Biochemist: The target is a putative tRNA (cytidine(34)-2'-O)-methyltransferase: MPQIVLVNPQIPPNTGNIARTCAATGTELHLVGPLGFEISDRYLKRAGLDYWPYVKFHYHDSIEVFQSVQKQRGGRCLGFSVRGDFNYINFEFQADDWLLFGSETAGLPAATLSTCDSTLYIPMYEPGVRSLNLSVSVAIGLFECRRQLGYLQ

The starting antibody Fv, numbered sequentially along each chain, is: VH: EVKLEESGGGLVQAGGSMKLSCVASGFTFSKAYMNWVRQSPEKGLEWVAEILSKAYGYATHYAESVKGRFSISRDDSRSTVYLQMNNLRAEDTGIYYCTRPRTLFSPGNYYWGQGTSVTVSS VL: DIVLTQSPASLAVSPGQRATISCRPSESITSFFFNDFNWFQQKPGQPPKLLIYAASTLLSGVPARFTGSGSGTDFSLNIHPMEEDDIAMYFCQQLSSDPITFGGGTKLEIK

Backbone model:
Amino acid sequence: MPQIVLVNPQIPPNTGNIARTCAATGTELHLVGPLGFEISDRYLKRAGLDYWPYVKFHYHDSIEVFQSVQKQRGGRCLGFSVRGDFNYINFEFQADDWLLFGSETAGLPAATLSTCDSTLYIPMYEPGVRSLNLSVSVAIGLFECRRQLGYLQ
Amino acid sequence: EVKLEESGGGLVQAGGSMKLSCVASGFTFSKAYMNWVRQSPEKGLEWVAEILSKAYGYATHYAESVKGRFSISRDDSRSTVYLQMNNLRAEDTGIYYCTRPRTLFSPGNYYWGQGTSVTVSS
Amino acid sequence: DIVLTQSPASLAVSPGQRATISCRPSESITSFFFNDFNWFQQKPGQPPKLLIYAASTLLSGVPARFTGSGSGTDFSLNIHPMEEDDIAMYFCQQLSSDPITFGGGTKLEIK
Repeated sequence: MPQIVLVNPQIPPNTGNIARTCAATGTELHLVGPLGFEISDRYLKRAGLDYWPYVKFHYHDSIEVFQSVQKQRGGRCLGFSVRGDFNYINFEFQADDWLLFGSETAGLPAATLSTCDSTLYIPMYEPGVRSLNLSVSVAIGLFECRRQLGYLQ
Repeated sequence: EVKLEESGGGLVQAGGSMKLSCVASGFTFSKAYMNWVRQSPEKGLEWVAEILSKAYGYATHYAESVKGRFSISRDDSRSTVYLQMNNLRAEDTGIYYCTRPRTLFSPGNYYWGQGTSVTVSS
Repeated sequence: DIVLTQSPASLAVSPGQRATISCRPSESITSFFFNDFNWFQQKPGQPPKLLIYAASTLLSGVPARFTGSGSGTDFSLNIHPMEEDDIAMYFCQQLSSDPITFGGGTKLEIK
């Protein structure tokens, strides 16, 4: 089952939307610090975000901590970047893949991208639109991966 | 070495106003939720107000007993949280603590300042 | 508001014996990630100091003689063996639901 990894997320609503997508699909969600924000149960309840108990959620203090966990579990690290090497639709996903997405402001750090097994991009028609919203990019990548692996039945 | 240092307390007549300050150090203040909690012999510990971080638009929340009279604010460039207290009542008497609660992704102690005393005379 | 009822209000315990403090919320404490239920110790002239968070997790540096337990509507703090240094006020707190509320406190003394 593929896992979603957010590296240095900065915008709470984006992380919240991604968490909802992960809860609905039974997908593990990994957050890699430092984050641009803090979360508390009171905030989640105040905002009516009742799906958080269903999120298979993990937090890592740093990219190095995450990489240690990932190496122990295995699977490929696939970095999503506008400058990725492969069109995501042509890439063959595996059930133990880790789909990495960067911060809203800077994307994945170059050091993180260089350690990925492959880098993927989502093709864009309009050059004046530099990137998609983080939660949209996650949904696109996750659901293509799930389509290929037969999880949409 | 987290430190929270409150100031601005003292004696004030009922109906008066007072502004408390709390200077923070030893953590990333701009990401933190900040609270005021007060303590009196009659009511014990009572949460007063909360201000969220910039990521949450600096949203504020108040205890019902102080709503409309108290205003919490912050200045991230000075790592300082404030409590403006207007139309003070005798029941507002107590020790006012600046606090930083634990949150899901902020491992560490639940931090309290040493408190500043507020006495509202009738 | 979730009212936290602590009992007893005052407790005297002989050194080496067991002290037990109860905290009963008016509603079940539920959390998405943590059980945000805390125990604080407060000595005279000092602010409260966190002892236990998430109902049962001992804060680093707090002596192992402190034990927190419980869930839902029934929480307890246990101190065994009781020591003179443990003379203080003790408060429970929930911060899982708005507004944050505290118990009324328990004064712990040496018998």

Structural biologist: Every structure and effect on binding here comes from a model's prediction and assessment of the interface, not from measurement.

Biochemist: What happens in the first trial, with heavy-chain A55E and light-chain T30E?

Structural biologist: The pair ranks lower than the starting design, which remains the parent. Heavy-chain E55 keeps alanine's contact with target P12 and adds G36 and F37. Light-chain position 30 keeps its backbone hydrogen bond to target K45, but light-chain F32 stops packing against that lysine. Partly burying a carboxylate may be costly, though either mutation could be responsible.

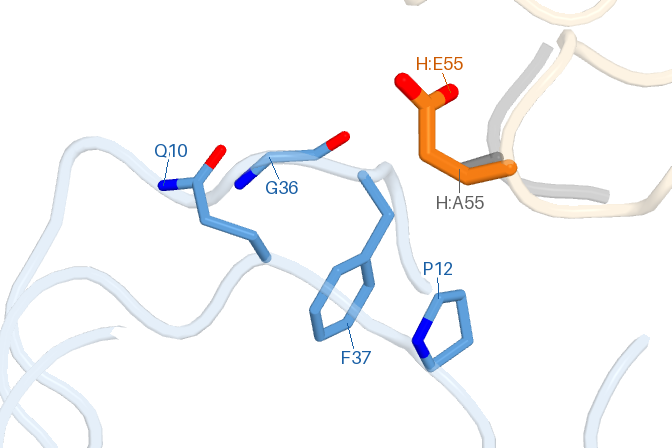
Heavy-chain A55E, with the old side chain gray, the new one orange, and target Q10, P12, G36 and F37 blue. In every panel, a dashed line is a polar contact in that particular model; the text counts only contacts that most of the models share.

Biochemist: What about heavy-chain Y33Q and Y56M with light-chain D98Y?

Structural biologist: That ranks far lower, and no reliable pose emerges. In the parent, both tyrosines lie against target E38 and hydrogen-bond to its backbone, while light-chain D98 forms salt bridges with target R42 and R46. Losing rings and charge together probably removes too much support.

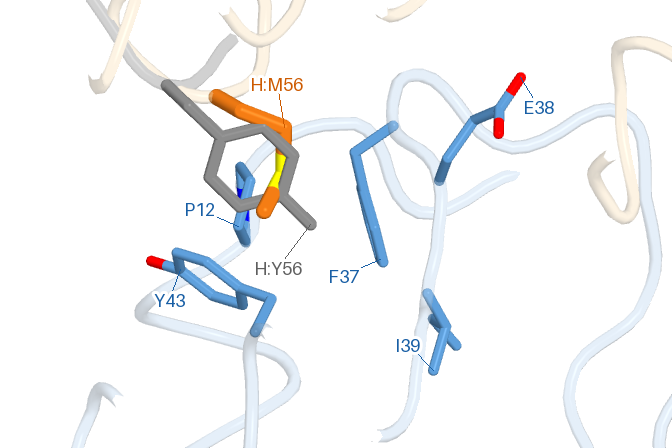
Heavy-chain Y56M beside target P12, F37, E38 and Y43.

Biochemist: And heavy-chain L52G with S106A?

Structural biologist: It is far inferior by the score. Heavy-chain L52 only grazes target Y43 and R46 in the parent, and heavy-chain S106 hydrogen-bonds to target E38. Glycine might loosen CDR-H2, and alanine lacks the hydroxyl, but the variant cannot be placed with confidence, so the cause is uncertain.

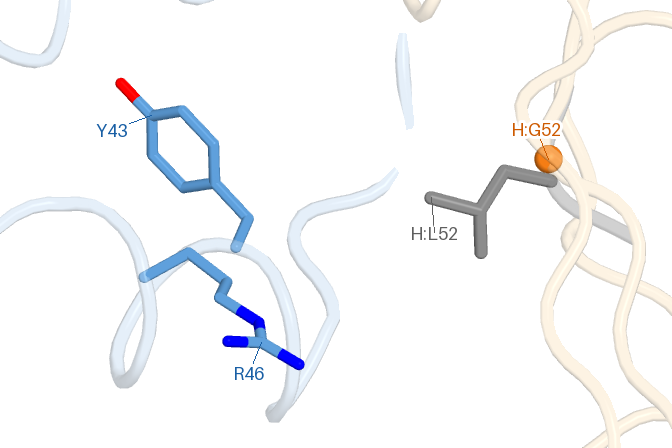
Heavy-chain L52G with target Y43 and R46.

Biochemist: How does heavy-chain Y33F fare alone?

Structural biologist: It ranks higher and becomes the parent. This CDR-H1 ring stays against target E38, giving up the hydroxyl's hydrogen bond and the contact with target S40. Elsewhere, heavy-chain L104 and F105 gain packing against target F57 and E38 respectively, and the light-chain L95 backbone bonds to target R42. Dropping the hydroxyl may let neighbouring loops settle closer.

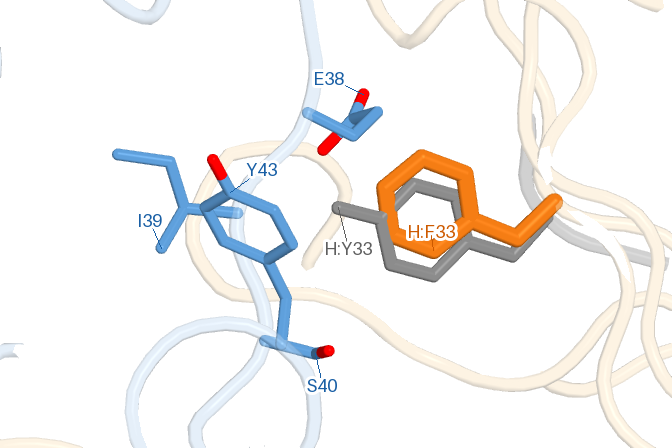
Heavy-chain Y33F near target E38, I39, S40 and Y43.

Biochemist: What does heavy-chain K31I do on that background?

Structural biologist: It ranks about level, so the parent stays. Lysine's hydrogen bond to the target L35 backbone gives way to packing against target E38, with the G36 contact retained. Heavy-chain S106 loses its bond to E38, while light-chain F32 gains contact with target D41. The gains and losses seem to cancel.

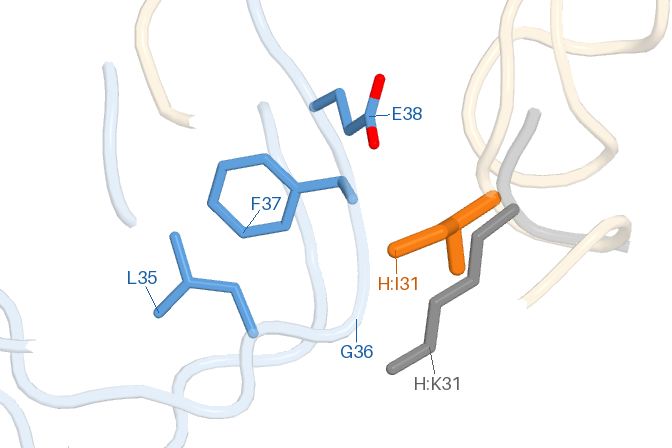
Heavy-chain K31I alongside target L35, G36, F37 and E38.

Biochemist: Suppose heavy-chain K31I comes with light-chain L95E?

Structural biologist: The ranking hardly moves, and neither is kept. Isoleucine now covers target G36, F37 and E38. In CDR-L3, position 95 loses its backbone bond to target R42, and the glutamate only brushes that arginine despite their opposite charges. Hydrogen bonds from heavy-chain T103 and S106 to target E38 also disappear.

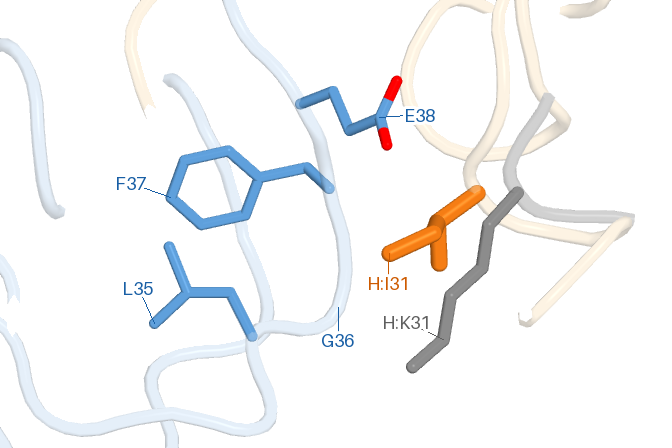
Heavy-chain K31I and the target stretch from L35 to E38.

Biochemist: What about light-chain F32M, in CDR-L1?

Structural biologist: Methionine is inferior by the score. It preserves the backbone bond to target D41 and packing against L44 and K45, but misses W52 and P53. A broad ring probably fills this surface better than a narrow, flexible chain.

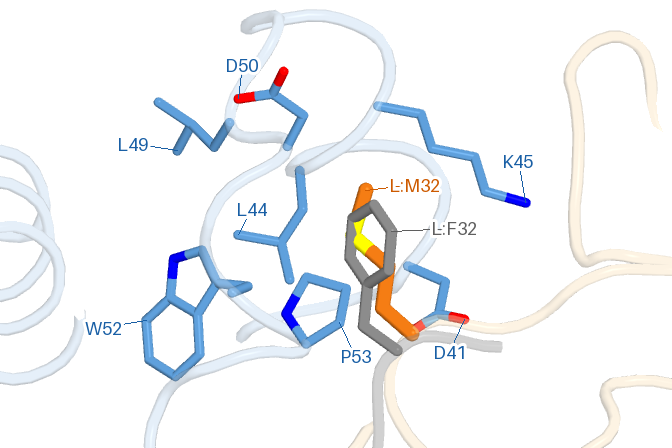
Light-chain F32M among target D41, L44, K45, W52 and P53.

Biochemist: And next door, light-chain F33W?

Structural biologist: It ranks lower than the parent. Tryptophan retains phenylalanine's contacts with target W52 and F57, adding V55 and a hydrogen bond to the W52 backbone. Heavy-chain F105 loses contact with target E38, but the changes are mostly gains and do not readily explain the result.

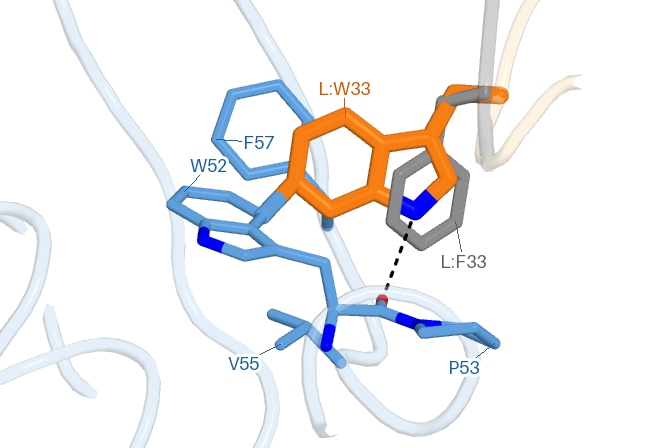
Light-chain F33W with target W52, P53, V55 and F57.

Biochemist: How do heavy-chain Y56R and light-chain D98L do together?

Structural biologist: They rank far lower, without a dependable pose. The parent's tyrosine nestles among target P12, F37, E38 and Y43, and its aspartate pairs with target R42 and R46. Arginine may fit that ring-rich patch poorly, and leucine cannot form salt bridges. Both trials altering these positions fare badly, but neither separates them.

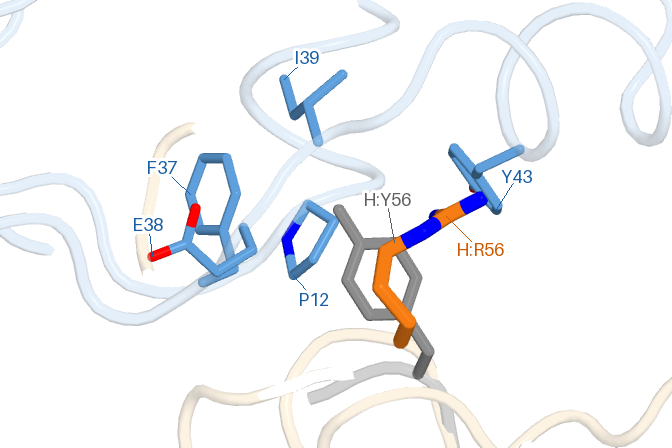
Heavy-chain Y56R, laid onto the earlier design's pose, near target P12, F37, E38 and Y43.

Biochemist: What if heavy-chain K31I and light-chain L95E are joined by light-chain S31G?

Structural biologist: This combination is superior by the score, and all three carry forward. Isoleucine again lies along target G36 to E38, and glutamate hardly reaches target R42. That pair was neutral against the same parent, so S31G makes the difference in this setting. Like serine, glycine only skims target D41, but adjacent light-chain F32 trades target W52 for D50. Backbone freedom may help CDR-L1 adjust.

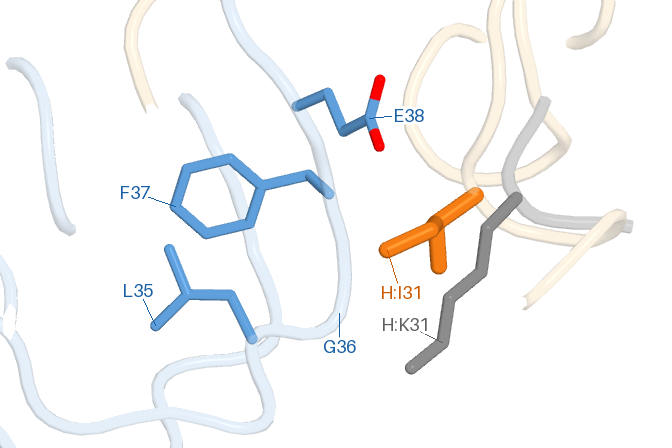
Heavy-chain K31I next to target L35, G36, F37 and E38.

Biochemist: What comes of heavy-chain S53G with light-chain F37L?

Structural biologist: The variant ranks higher and takes over as parent. Neither position touches the target consistently, before or after. However, heavy-chain L52 now rests against target Y43, light-chain F33 reaches target P53, and hydrogen bonding to target K45 shifts from light-chain S96 to S97. The benefit looks indirect, perhaps through loop shape, and cannot be assigned to either mutation.

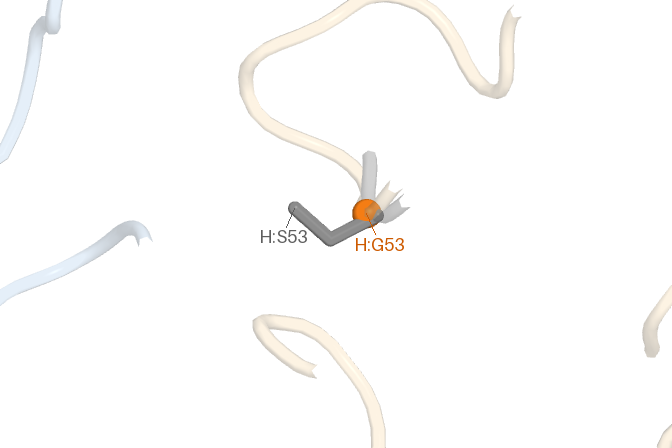
Heavy-chain S53G, with no target residue close enough to draw.

Biochemist: And heavy-chain F105L with light-chain G31N?

Structural biologist: They roughly tie with the parent, which stays. In CDR-H3, phenylalanine contacts target L31, L35, I39, F57 and Y59. Leucine keeps L35 and Y59, adding packing and a backbone bond to target E38, which may offset its smaller reach. Asparagine, like glycine, scarcely meets target D41, and it also tolerates unusual backbone angles.

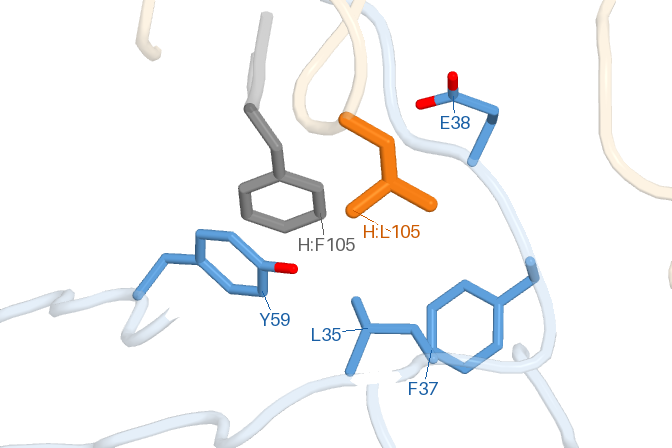
Heavy-chain F105L, with the old binder laid onto the new pose, beside target L35, F37, E38 and Y59.

Biochemist: How does light-chain T30L compare?

Structural biologist: It is about equal by the score and is not adopted. Either residue bonds to target K45 through the backbone, which plausibly explains why this swap matters little.

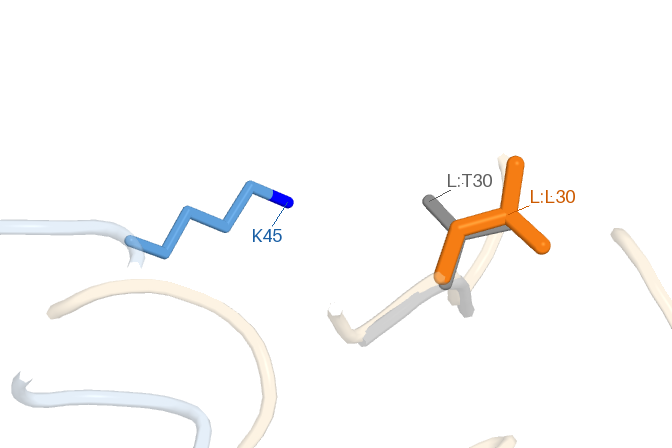
Light-chain T30L near target K45.

Biochemist: What about light-chain S97T?

Structural biologist: The rank is essentially unchanged, so serine stays. Both residues carry a hydroxyl and hydrogen-bond to target K45, and the extra methyl group appears to add nothing.

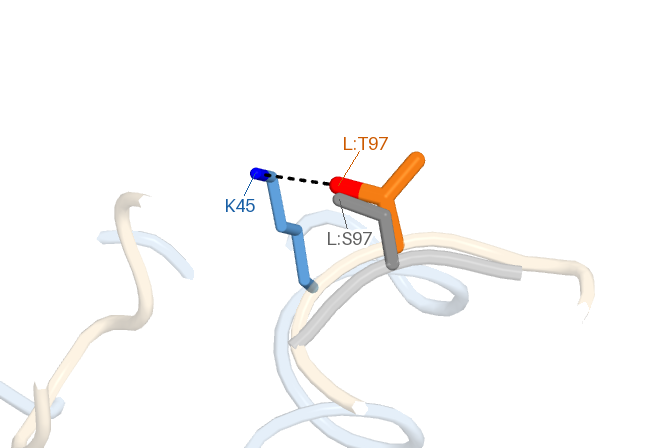
Light-chain S97T beside target K45.

Biochemist: Which design is best overall?

Structural biologist: The one carrying heavy-chain K31I, Y33F and S53G with light-chain S31G, F37L and L95E. It ranks far higher than the start and has a confidently predicted interface: VH: EVKLEESGGGLVQAGGSMKLSCVASGFTFSIAFMNWVRQSPEKGLEWVAEILGKAYGYATHYAESVKGRFSISRDDSRSTVYLQMNNLRAEDTGIYYCTRPRTLFSPGNYYWGQGTSVTVSS VL: DIVLTQSPASLAVSPGQRATISCRPSESITGFFFNDLNWFQQKPGQPPKLLIYAASTLLSGVPARFTGSGSGTDFSLNIHPMEEDDIAMYFCQQESSDPITFGGGTKLEIK

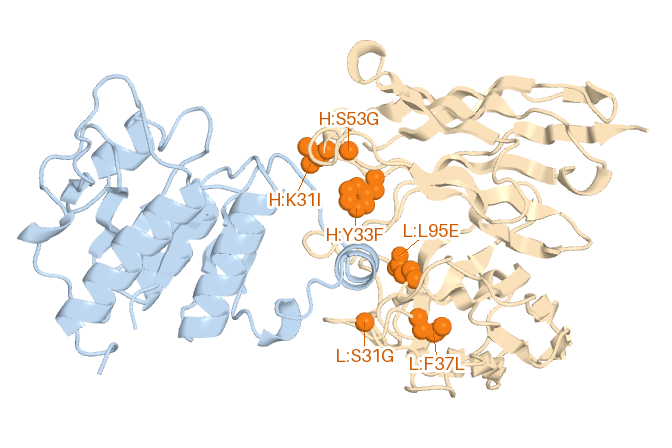
The whole final complex, target pale blue and binder pale orange, with side chains that differ from the start as orange spheres.

Biochemist: So what does this target want from a binder?

Structural biologist: The predictions favor aromatic packing flanked by acidic and basic partners. On the heavy chain, that means phenylalanine at 33 and tyrosine at 56 around target E38 and Y43, with hydrophobic residues at 104 and 105 against the patch containing target I39 and F57. On the light chain, they favor phenylalanines at 32 and 33 near target L44 and P53. Heavy-chain E50 and light-chain D98 supply acids for target R42 and R46, while heavy-chain R100 pairs with target E38.

Mutations with little direct contact, such as light-chain S31G, can also improve predicted binding. The predictions disfavor methionine at light-chain 32 and tryptophan at light-chain 33. From combined mutations only, they also argue against replacing heavy-chain Y56 with light-chain D98 also changed, trimming heavy-chain L52 and S106 together, or placing glutamates at both heavy-chain 55 and light-chain 30.